Refining an antibody against a carboxymuconolactone decarboxylase family protein

The starting design is an antibody Fv whose heavy chain (HC) and light chain (LC) sit against a charged helical face of a bacterial carboxymuconolactone decarboxylase family protein. Every structure and binding effect described here is computed, not measured.

Target sequence: MDTKMKELIAVGASVTANCVPCLKFHFAKAQEAGASEDEVREAVRVGRMVRKGAAGKWDEEAKSIIGQQMNSDSVSTGTNRDSAYFRA

Starting design: VH: DVKLVESGGGLVKPGGSLKLSCAASGFTFSDYDMSWVRQTPEKRLEWVAIIRSKGNKKYYSDSVKGRFTISRDNAKNTLYLQMSSLKSEDTAMYYCTRVLTTEGLPDGMDYWGQGTSVTVSS VL: DIQMTQSPASLSASVGETVTITCRASGNILDGLAWYQQKQGKSPQLLVYNADNLEDGVPSRFSGSGSGTQYSLKINSLQPEDFGSYYCQHLYNPPSTFGGGTKLEIK

Co-folded model of the target and the binder:
Amino acid sequence: MDTKMKELIAVGASVTANCVPCLKFHFAKAQEAGASEDEVREAVRVGRMVRKGAAGKWDEEAKSIIGQQMNSDSVSTGTNRDSAYFRA
Amino acid sequence: DVKLVESGGGLVKPGGSLKLSCAASGFTFSDYDMSWVRQTPEKRLEWVAIIRSKGNKKYYSDSVKGRFTISRDNAKNTLYLQMSSLKSEDTAMYYCTRVLTTEGLPDGMDYWGQGTSVTVSS
Amino acid sequence: DIQMTQSPASLSASVGETVTITCRASGNILDGLAWYQQKQGKSPQLLVYNADNLEDGVPSRFSGSGSGTQYSLKINSLQPEDFGSYYCQHLYNPPSTFGGGTKLEIK
């Protein structure tokens, strides 16, 4: 596996881990190794996909552990803001 | 509140030129990638161009490449589209859009202006 | 270049029904997909980004799903304000393209 490929893998891993310093470092190293913008974007999107899948699996297992007996939405509530869609 | 106001549309003959402007307010313009999207009379949406927040990188659809130039003036909070060699197929409502980005990637156009109409006909 | 095929082109449904609109990409777009709503006489509005993230202020009856080349927008329990046109867009890599649109009409 050449240096470009190693650094692109590291870019994706940095995104999955939410490590901003890692992402900055490996993005620079990927460019030095000749990675194109499109290749870096793909690596970032792959890292996002893994992060999303991991988060979803964790949420399903957390619901199982905490149980329906708590009937809690508080852990995952968050993004219901005022709707511009409904304001009109 | 985020506001995008397009201007500069009008009637032009084939082969002509037109420059569209978009005045932005309610957000830090220099932090956002910006884009032009057009809607044809048949109501189809067509992406036209995107410009990065610093203005250092520009991307065009194949249908306008070589004929249109996207630009921005971050000091004036203004986005531009210089259109040349206009064709009847360029007849559309032109929307100025703000690009939502995460980790340097475009996620979507989260704010749209009201549009400015361009008609290319003899 | 990635082509987006959106279906159906038009759809009639009653208030309270559930509908699904689909987009197929000609290549893997790695969840780089957005959905927009356009009401008659107005500009499009972002509903969903990154395939399944609901934009702030969009009702929870809207949901996006899919991966790879196949993506869907689902609208549960249609409301009168949901009628209009819907578009998908890939933002994977330039050039970006839109689907052909779906006109959702009241039955």

Numbering runs sequentially along each chain, and residues without HC or LC belong to the target. In CDR-H3, HC Leu105 rests against Arg41, Val44, Arg45 and Arg48, flanked by salt bridges from HC Glu103 and HC Asp107. CDR-H2 reaches Glu37, while the LC runs from Asp38 to Lys52. This design is the first baseline.

What happens when LC leucine 91, whose backbone hydrogen-bonds to Arg45 from CDR-L3, goes to tryptophan? Predicted affinity stays about level, so the baseline stands. The hydrogen bond survives, and a backbone contact probably gains little from a larger side chain.

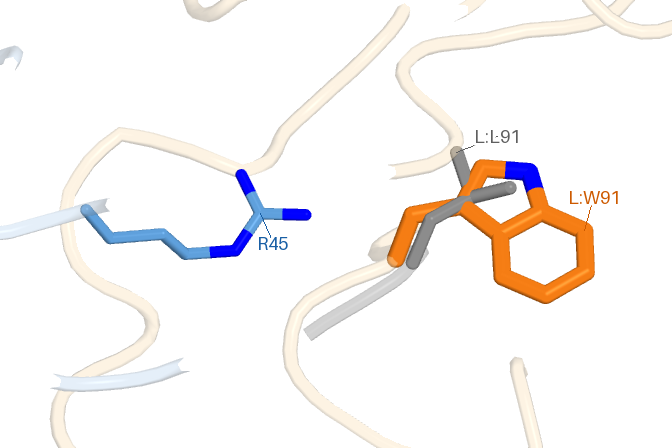
LC leucine 91 to tryptophan beside Arg45, with the old side chain gray, the new one orange and target residues blue. These views use one predicted model apiece and draw its polar contacts as dashes; the text follows the consensus of the predictions, so the two can differ.

How does the design take HC leucine 105 to arginine together with LC tyrosine 92 to arginine? The leucine lies among the target's arginines, and the tyrosine touches Glu42 and Arg45. The pair is predicted to impair binding and is dropped. No reliable pose emerges. Repulsion from this positive surface is plausible, but neither replacement is tested alone.

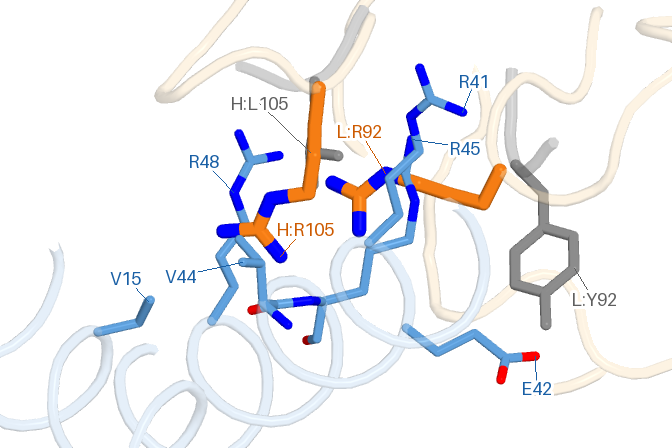
HC leucine 105 and LC tyrosine 92 to arginine, laid onto the earlier pose near Arg41, Glu42, Arg45 and Arg48.

What about HC threonine 101 to isoleucine with HC leucine 105 to isoleucine? Only the leucine has steady target contacts. This variant outperforms in silico and becomes the baseline. HC Ile105 keeps the same partners and HC Ile101 has no steady one, while salt bridges appear from HC Arg52 to Glu37 and HC Asp107 to Arg45. The branched side chains may settle the loop, though their contributions cannot be separated.

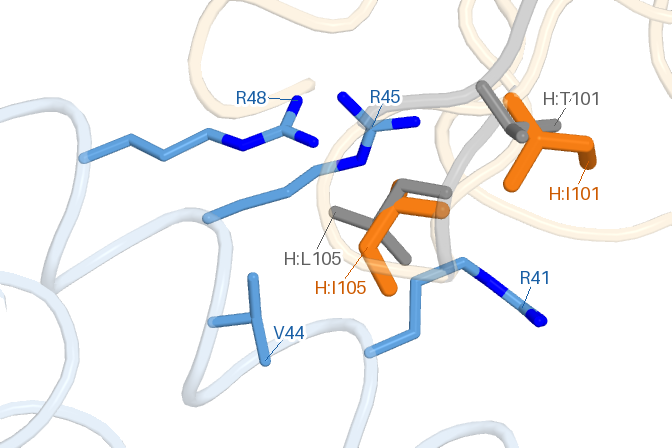
HC threonine 101 and leucine 105 to isoleucine, with Arg41, Val44, Arg45 and Arg48.

The next trial combines HC arginine 52 to threonine with HC aspartate 107 to serine. What follows from replacing the residues behind those bridges? Predicted affinity falls, and the baseline stays. Neither new residue holds a target contact. HC Lys57 picks up Glu37, but apparently cannot make up for the lost charge pairs.

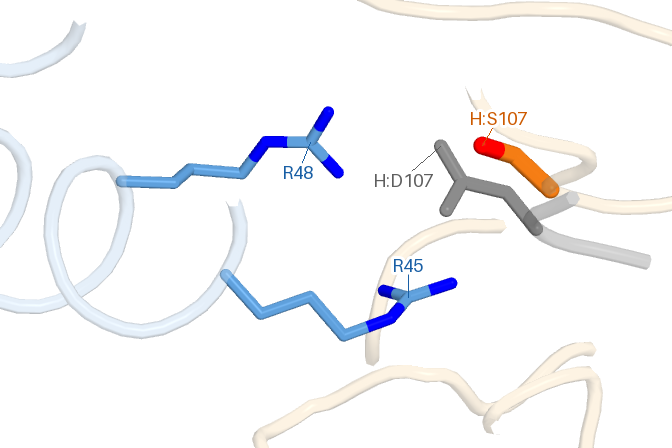
HC aspartate 107 to serine, with Arg45 and Arg48.

HC Tyr59 in CDR-H2 hydrogen-bonds to Glu37. What does HC tyrosine 59 to serine do? Predicted affinity hardly moves, and the tyrosine is retained. Serine loses the contact, but HC Lys57 again pairs with Glu37, which may compensate.

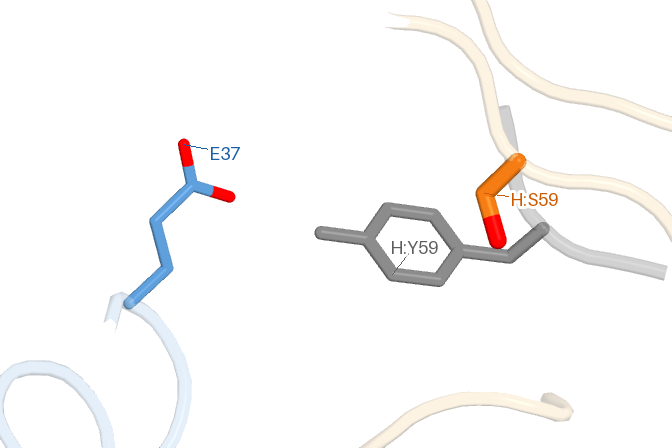
HC tyrosine 59 to serine, with Glu37.

Consider HC lysine 57 to serine plus LC glycine 32 to glutamine, where the old residues just graze Glu37 and Arg45, respectively. How does this pair fare? It is expected to hurt and is set aside. The complex cannot be modelled with confidence, so crowding by the glutamine is only a guess.

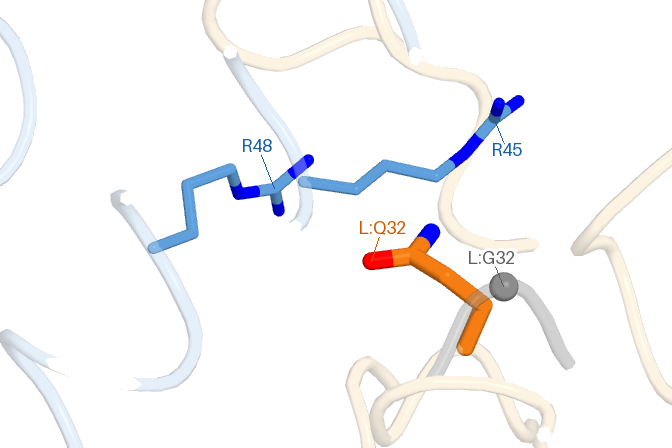
LC glycine 32 to glutamine, near Arg45 and Arg48.

HC Pro106 leans on Arg41 and hydrogen-bonds to Arg45 through its backbone. What comes of HC proline 106 to aspartate? Predicted affinity rises, making this the baseline. Aspartate preserves the backbone bond and adds a salt bridge to Arg87, while HC Glu103 now meets Leu23. Another negative charge probably suits these arginine-rich surroundings.

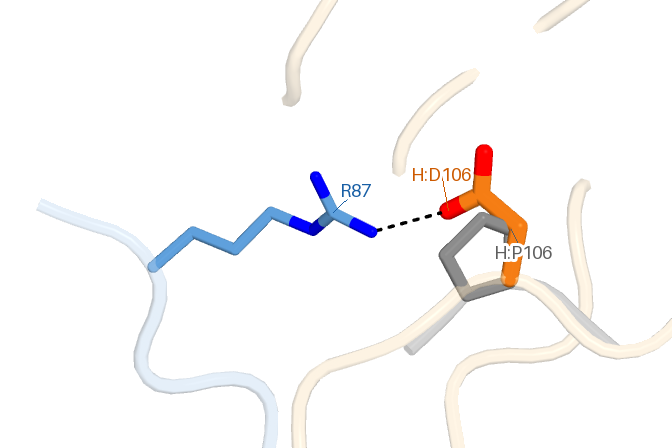
HC proline 106 to aspartate beside Arg87, with the old binder laid onto the new pose.

Next door, HC Asp107 pairs with Arg48. What if HC aspartate 107 goes to glycine? This is expected to reduce affinity sharply, so the aspartate stays. Glycine makes no steady contact, the antibody shifts, and HC Thr102 loses its backbone bond to Arg48. The carboxylate seems to anchor the loop.

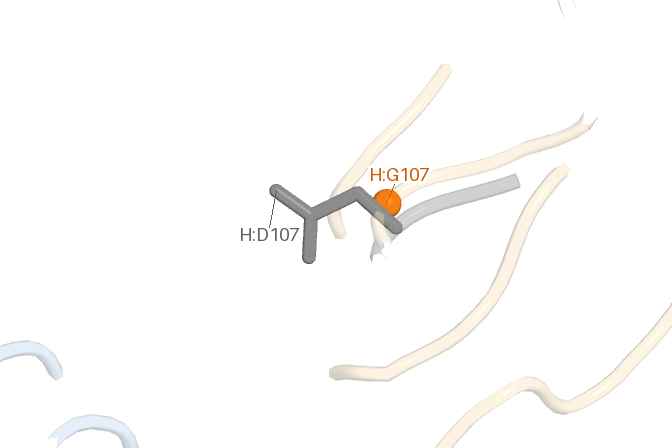
HC aspartate 107 to glycine, with the old binder laid onto the new pose.

How does HC isoleucine 105 to threonine play out in its seat among Val44 and the arginines? It underperforms in silico and is not adopted. Threonine still touches Arg41, Val44 and Arg45 and even hydrogen-bonds to Arg48. A larger nonpolar side chain probably fits better against the valine and the arginines' hydrocarbon stems.

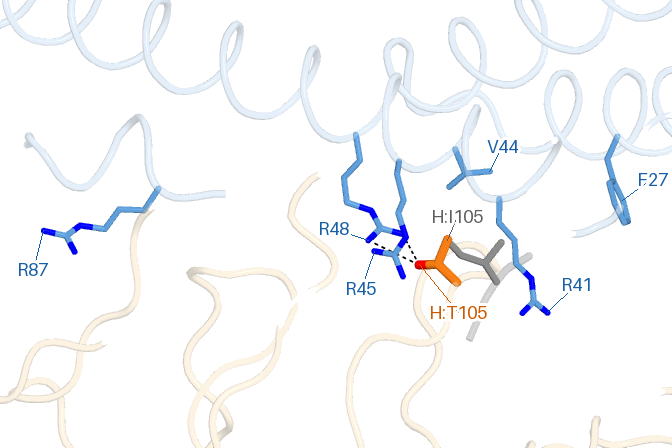
HC isoleucine 105 to threonine, with Phe27, Arg41, Val44, Arg45 and Arg48.

In this baseline, HC Ile101 lies against Tyr85 in the target's tail. What is the effect of HC isoleucine 101 to serine? Predicted affinity falls steeply, and isoleucine remains. Serine has no steady partner, and HC Glu103 slips off Leu23. Nonpolar bulk here may both engage the tail and brace CDR-H3.

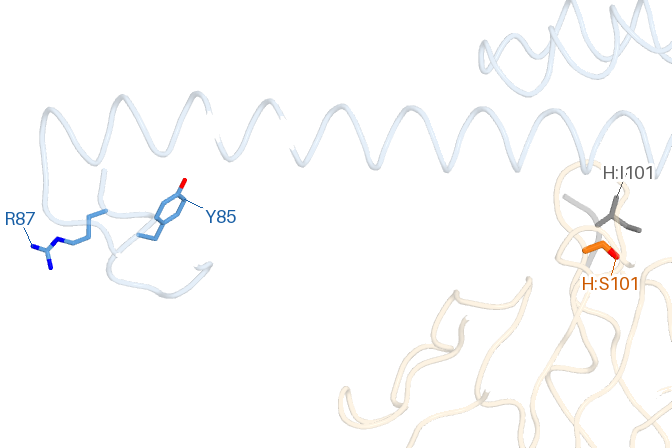
HC isoleucine 101 to serine, with Tyr85 and Arg87.

HC Thr102 hydrogen-bonds to Arg48 through both backbone and side chain. Where does HC threonine 102 to isoleucine lead? It is expected to enhance affinity and joins the baseline. The backbone bond persists, and isoleucine nestles against Thr79, Asn80 and Arg81. That added packing apparently outweighs the lost hydroxyl.

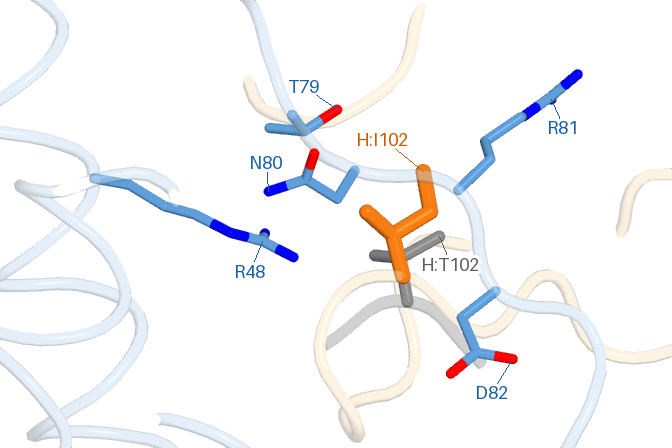
HC threonine 102 to isoleucine, with Arg48, Thr79, Asn80 and Arg81.

What results from combining HC serine 30 to leucine, HC tyrosine 32 to leucine, HC isoleucine 101 to arginine and LC aspartate 52 to isoleucine? The first two have no steady target contact, HC Ile101 brushes Asp82 and Ser83, and LC Asp52 pairs with Lys52. The set is predicted to impair binding and is discarded. HC Arg101 finds no partner, and LC Ile52 touches Lys52 without a salt bridge. Either could contribute, but the cause is not isolated.

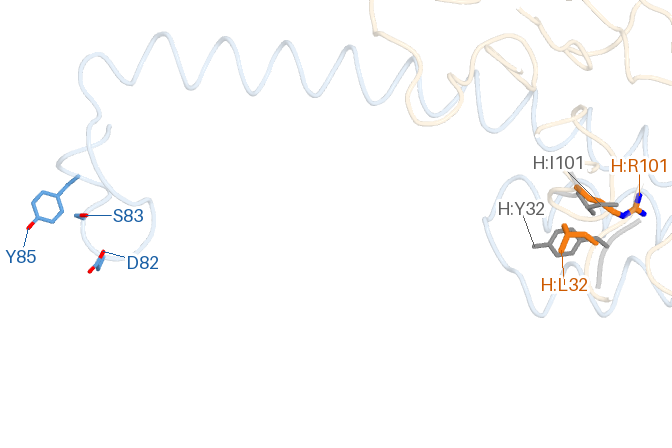
HC isoleucine 101 to arginine and tyrosine 32 to leucine, with Asp82, Ser83 and Tyr85.

HC Gly104 skims Phe27 and Phe86, and LC Tyr92 hydrogen-bonds to Glu42. How do HC glycine 104 to asparagine and LC tyrosine 92 to glutamine perform together? They underperform in silico, leaving the baseline unchanged. Asparagine packs against both phenylalanines and Arg87, while glutamine makes only glancing contacts. The contacts do not settle the cause, which might be loop strain or a looser hold on Glu42.

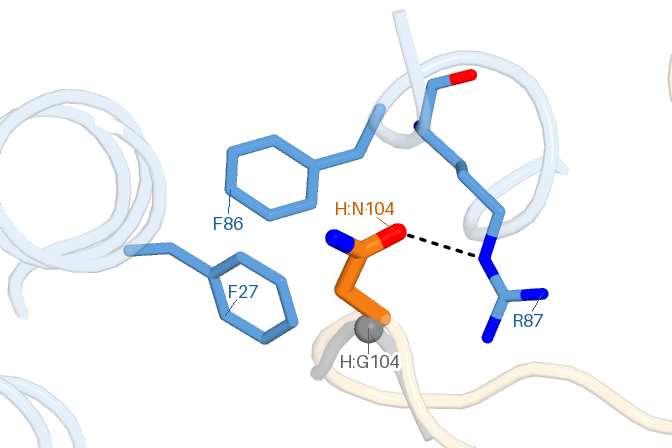
HC glycine 104 to asparagine, with Phe27, Phe86 and Arg87.

Back among Val44 and the arginines, what does HC isoleucine 105 to glycine bring? A large drop in predicted affinity rules it out. Glycine scarcely reaches the helix, and the pose moves. Together with the threonine result, this suggests that the site needs filling with a nonpolar side chain.

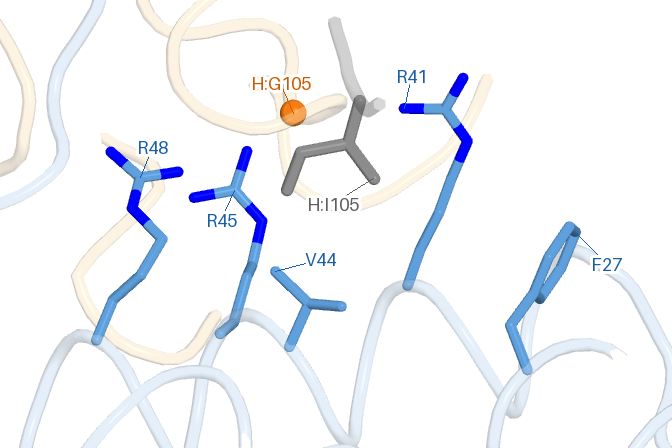
HC isoleucine 105 to glycine, with Phe27, Arg41, Val44, Arg45 and Arg48.

HC Asp107 now bridges both Arg45 and Arg48. How does HC aspartate 107 to alanine compare with the baseline? It is expected to hurt badly and is rejected. Both bridges vanish and the pose shifts. Since alanine fares as glycine does, the likely cause is the missing carboxylate more than added flexibility.

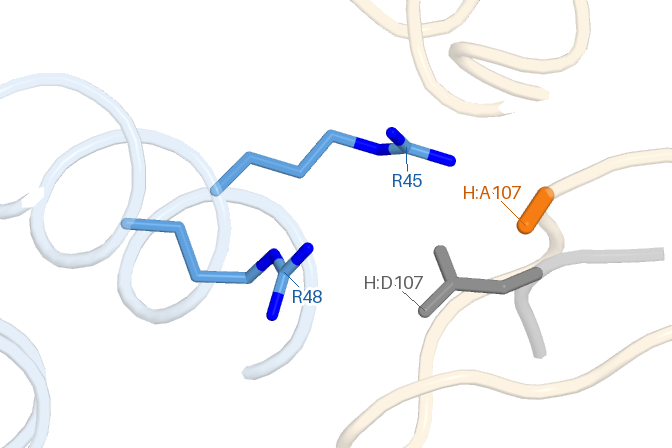
HC aspartate 107 to alanine, with Arg45 and Arg48.

LC Asn93 lightly touches Asp38 and Arg41. What changes with LC asparagine 93 to glycine? Predicted affinity is essentially the same, and the baseline holds. Glycine still grazes Arg41, and LC Tyr92 gains a backbone bond to it. The asparagine side chain seems to contribute little.

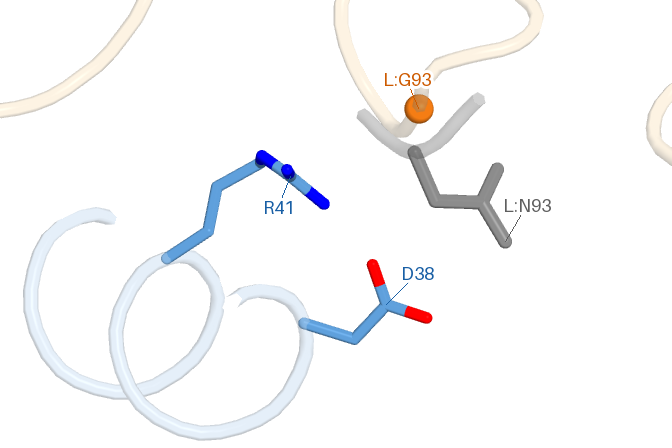
LC asparagine 93 to glycine, with Asp38 and Arg41.

What about HC serine 53 to glycine alongside LC tyrosine 92 to leucine, LC asparagine 93 to histidine and LC proline 94 to serine? The serine has no steady contact, the tyrosine bonds to Glu42, and the other two skirt Asp38 and Arg41. The combination is predicted to improve binding and becomes the baseline. HC Gly53 stays out of contact, but LC Leu92 rests on Glu42, LC His93 hydrogen-bonds to it, and the LC Ser94 backbone bonds to Asp38. HC Asp106 also pairs with Arg41. CDR-L3 may fit this acidic patch better, though no single replacement can be credited.

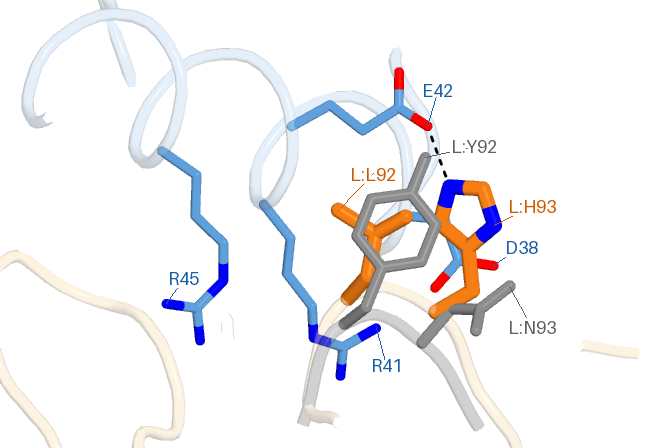
LC tyrosine 92 to leucine and asparagine 93 to histidine, with Asp38, Arg41, Glu42 and Arg45.

That variant is the best overall, with a confidently modelled interface and predicted binding far better than at the start. It carries HC Gly53, Ile101, Ile102, Ile105 and Asp106, plus LC Leu92, His93 and Ser94.

Final design: VH: DVKLVESGGGLVKPGGSLKLSCAASGFTFSDYDMSWVRQTPEKRLEWVAIIRGKGNKKYYSDSVKGRFTISRDNAKNTLYLQMSSLKSEDTAMYYCTRVLIIEGIDDGMDYWGQGTSVTVSS VL: DIQMTQSPASLSASVGETVTITCRASGNILDGLAWYQQKQGKSPQLLVYNADNLEDGVPSRFSGSGSGTQYSLKINSLQPEDFGSYYCQHLLHSPSTFGGGTKLEIK

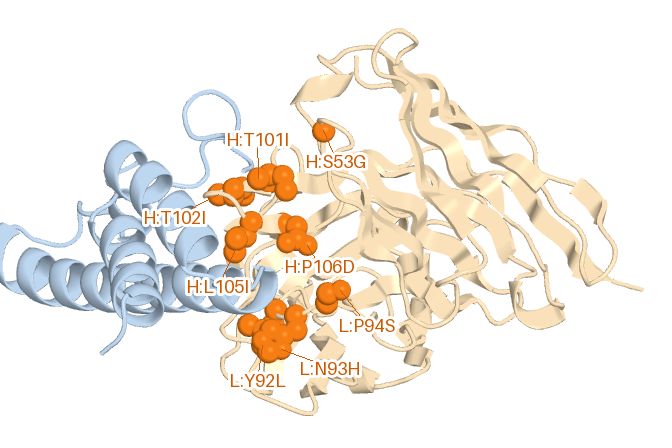
The whole final complex, with the target pale blue, the binder pale orange and side chains that differ from the start as orange spheres.

The predictions favor a CDR-H3 that mixes nonpolar bulk with negative charge. HC 105 wants an isoleucine-sized hydrophobic side chain against Val44 and the surrounding arginines, and isoleucines at HC 101 and 102 suit the target's tail. HC 107 needs its aspartate facing Arg45 and Arg48, and HC 106 benefits from another near Arg41 and Arg87. HC Glu103 also pairs with Arg48 and Arg51, although it is never varied.

At the edges, the favored design offers positive CDR-H2 residues to Glu37, hydrogen-bonding CDR-L3 groups to Asp38 and Glu42, and LC aspartates to Lys52. LC 91 and HC 59 each tolerate the replacement tried. The predictions argue most clearly against small or polar residues at HC 101 and 105 and against removing the carboxylate at HC 107. More tentatively, they discourage adding arginine to CDR-H3.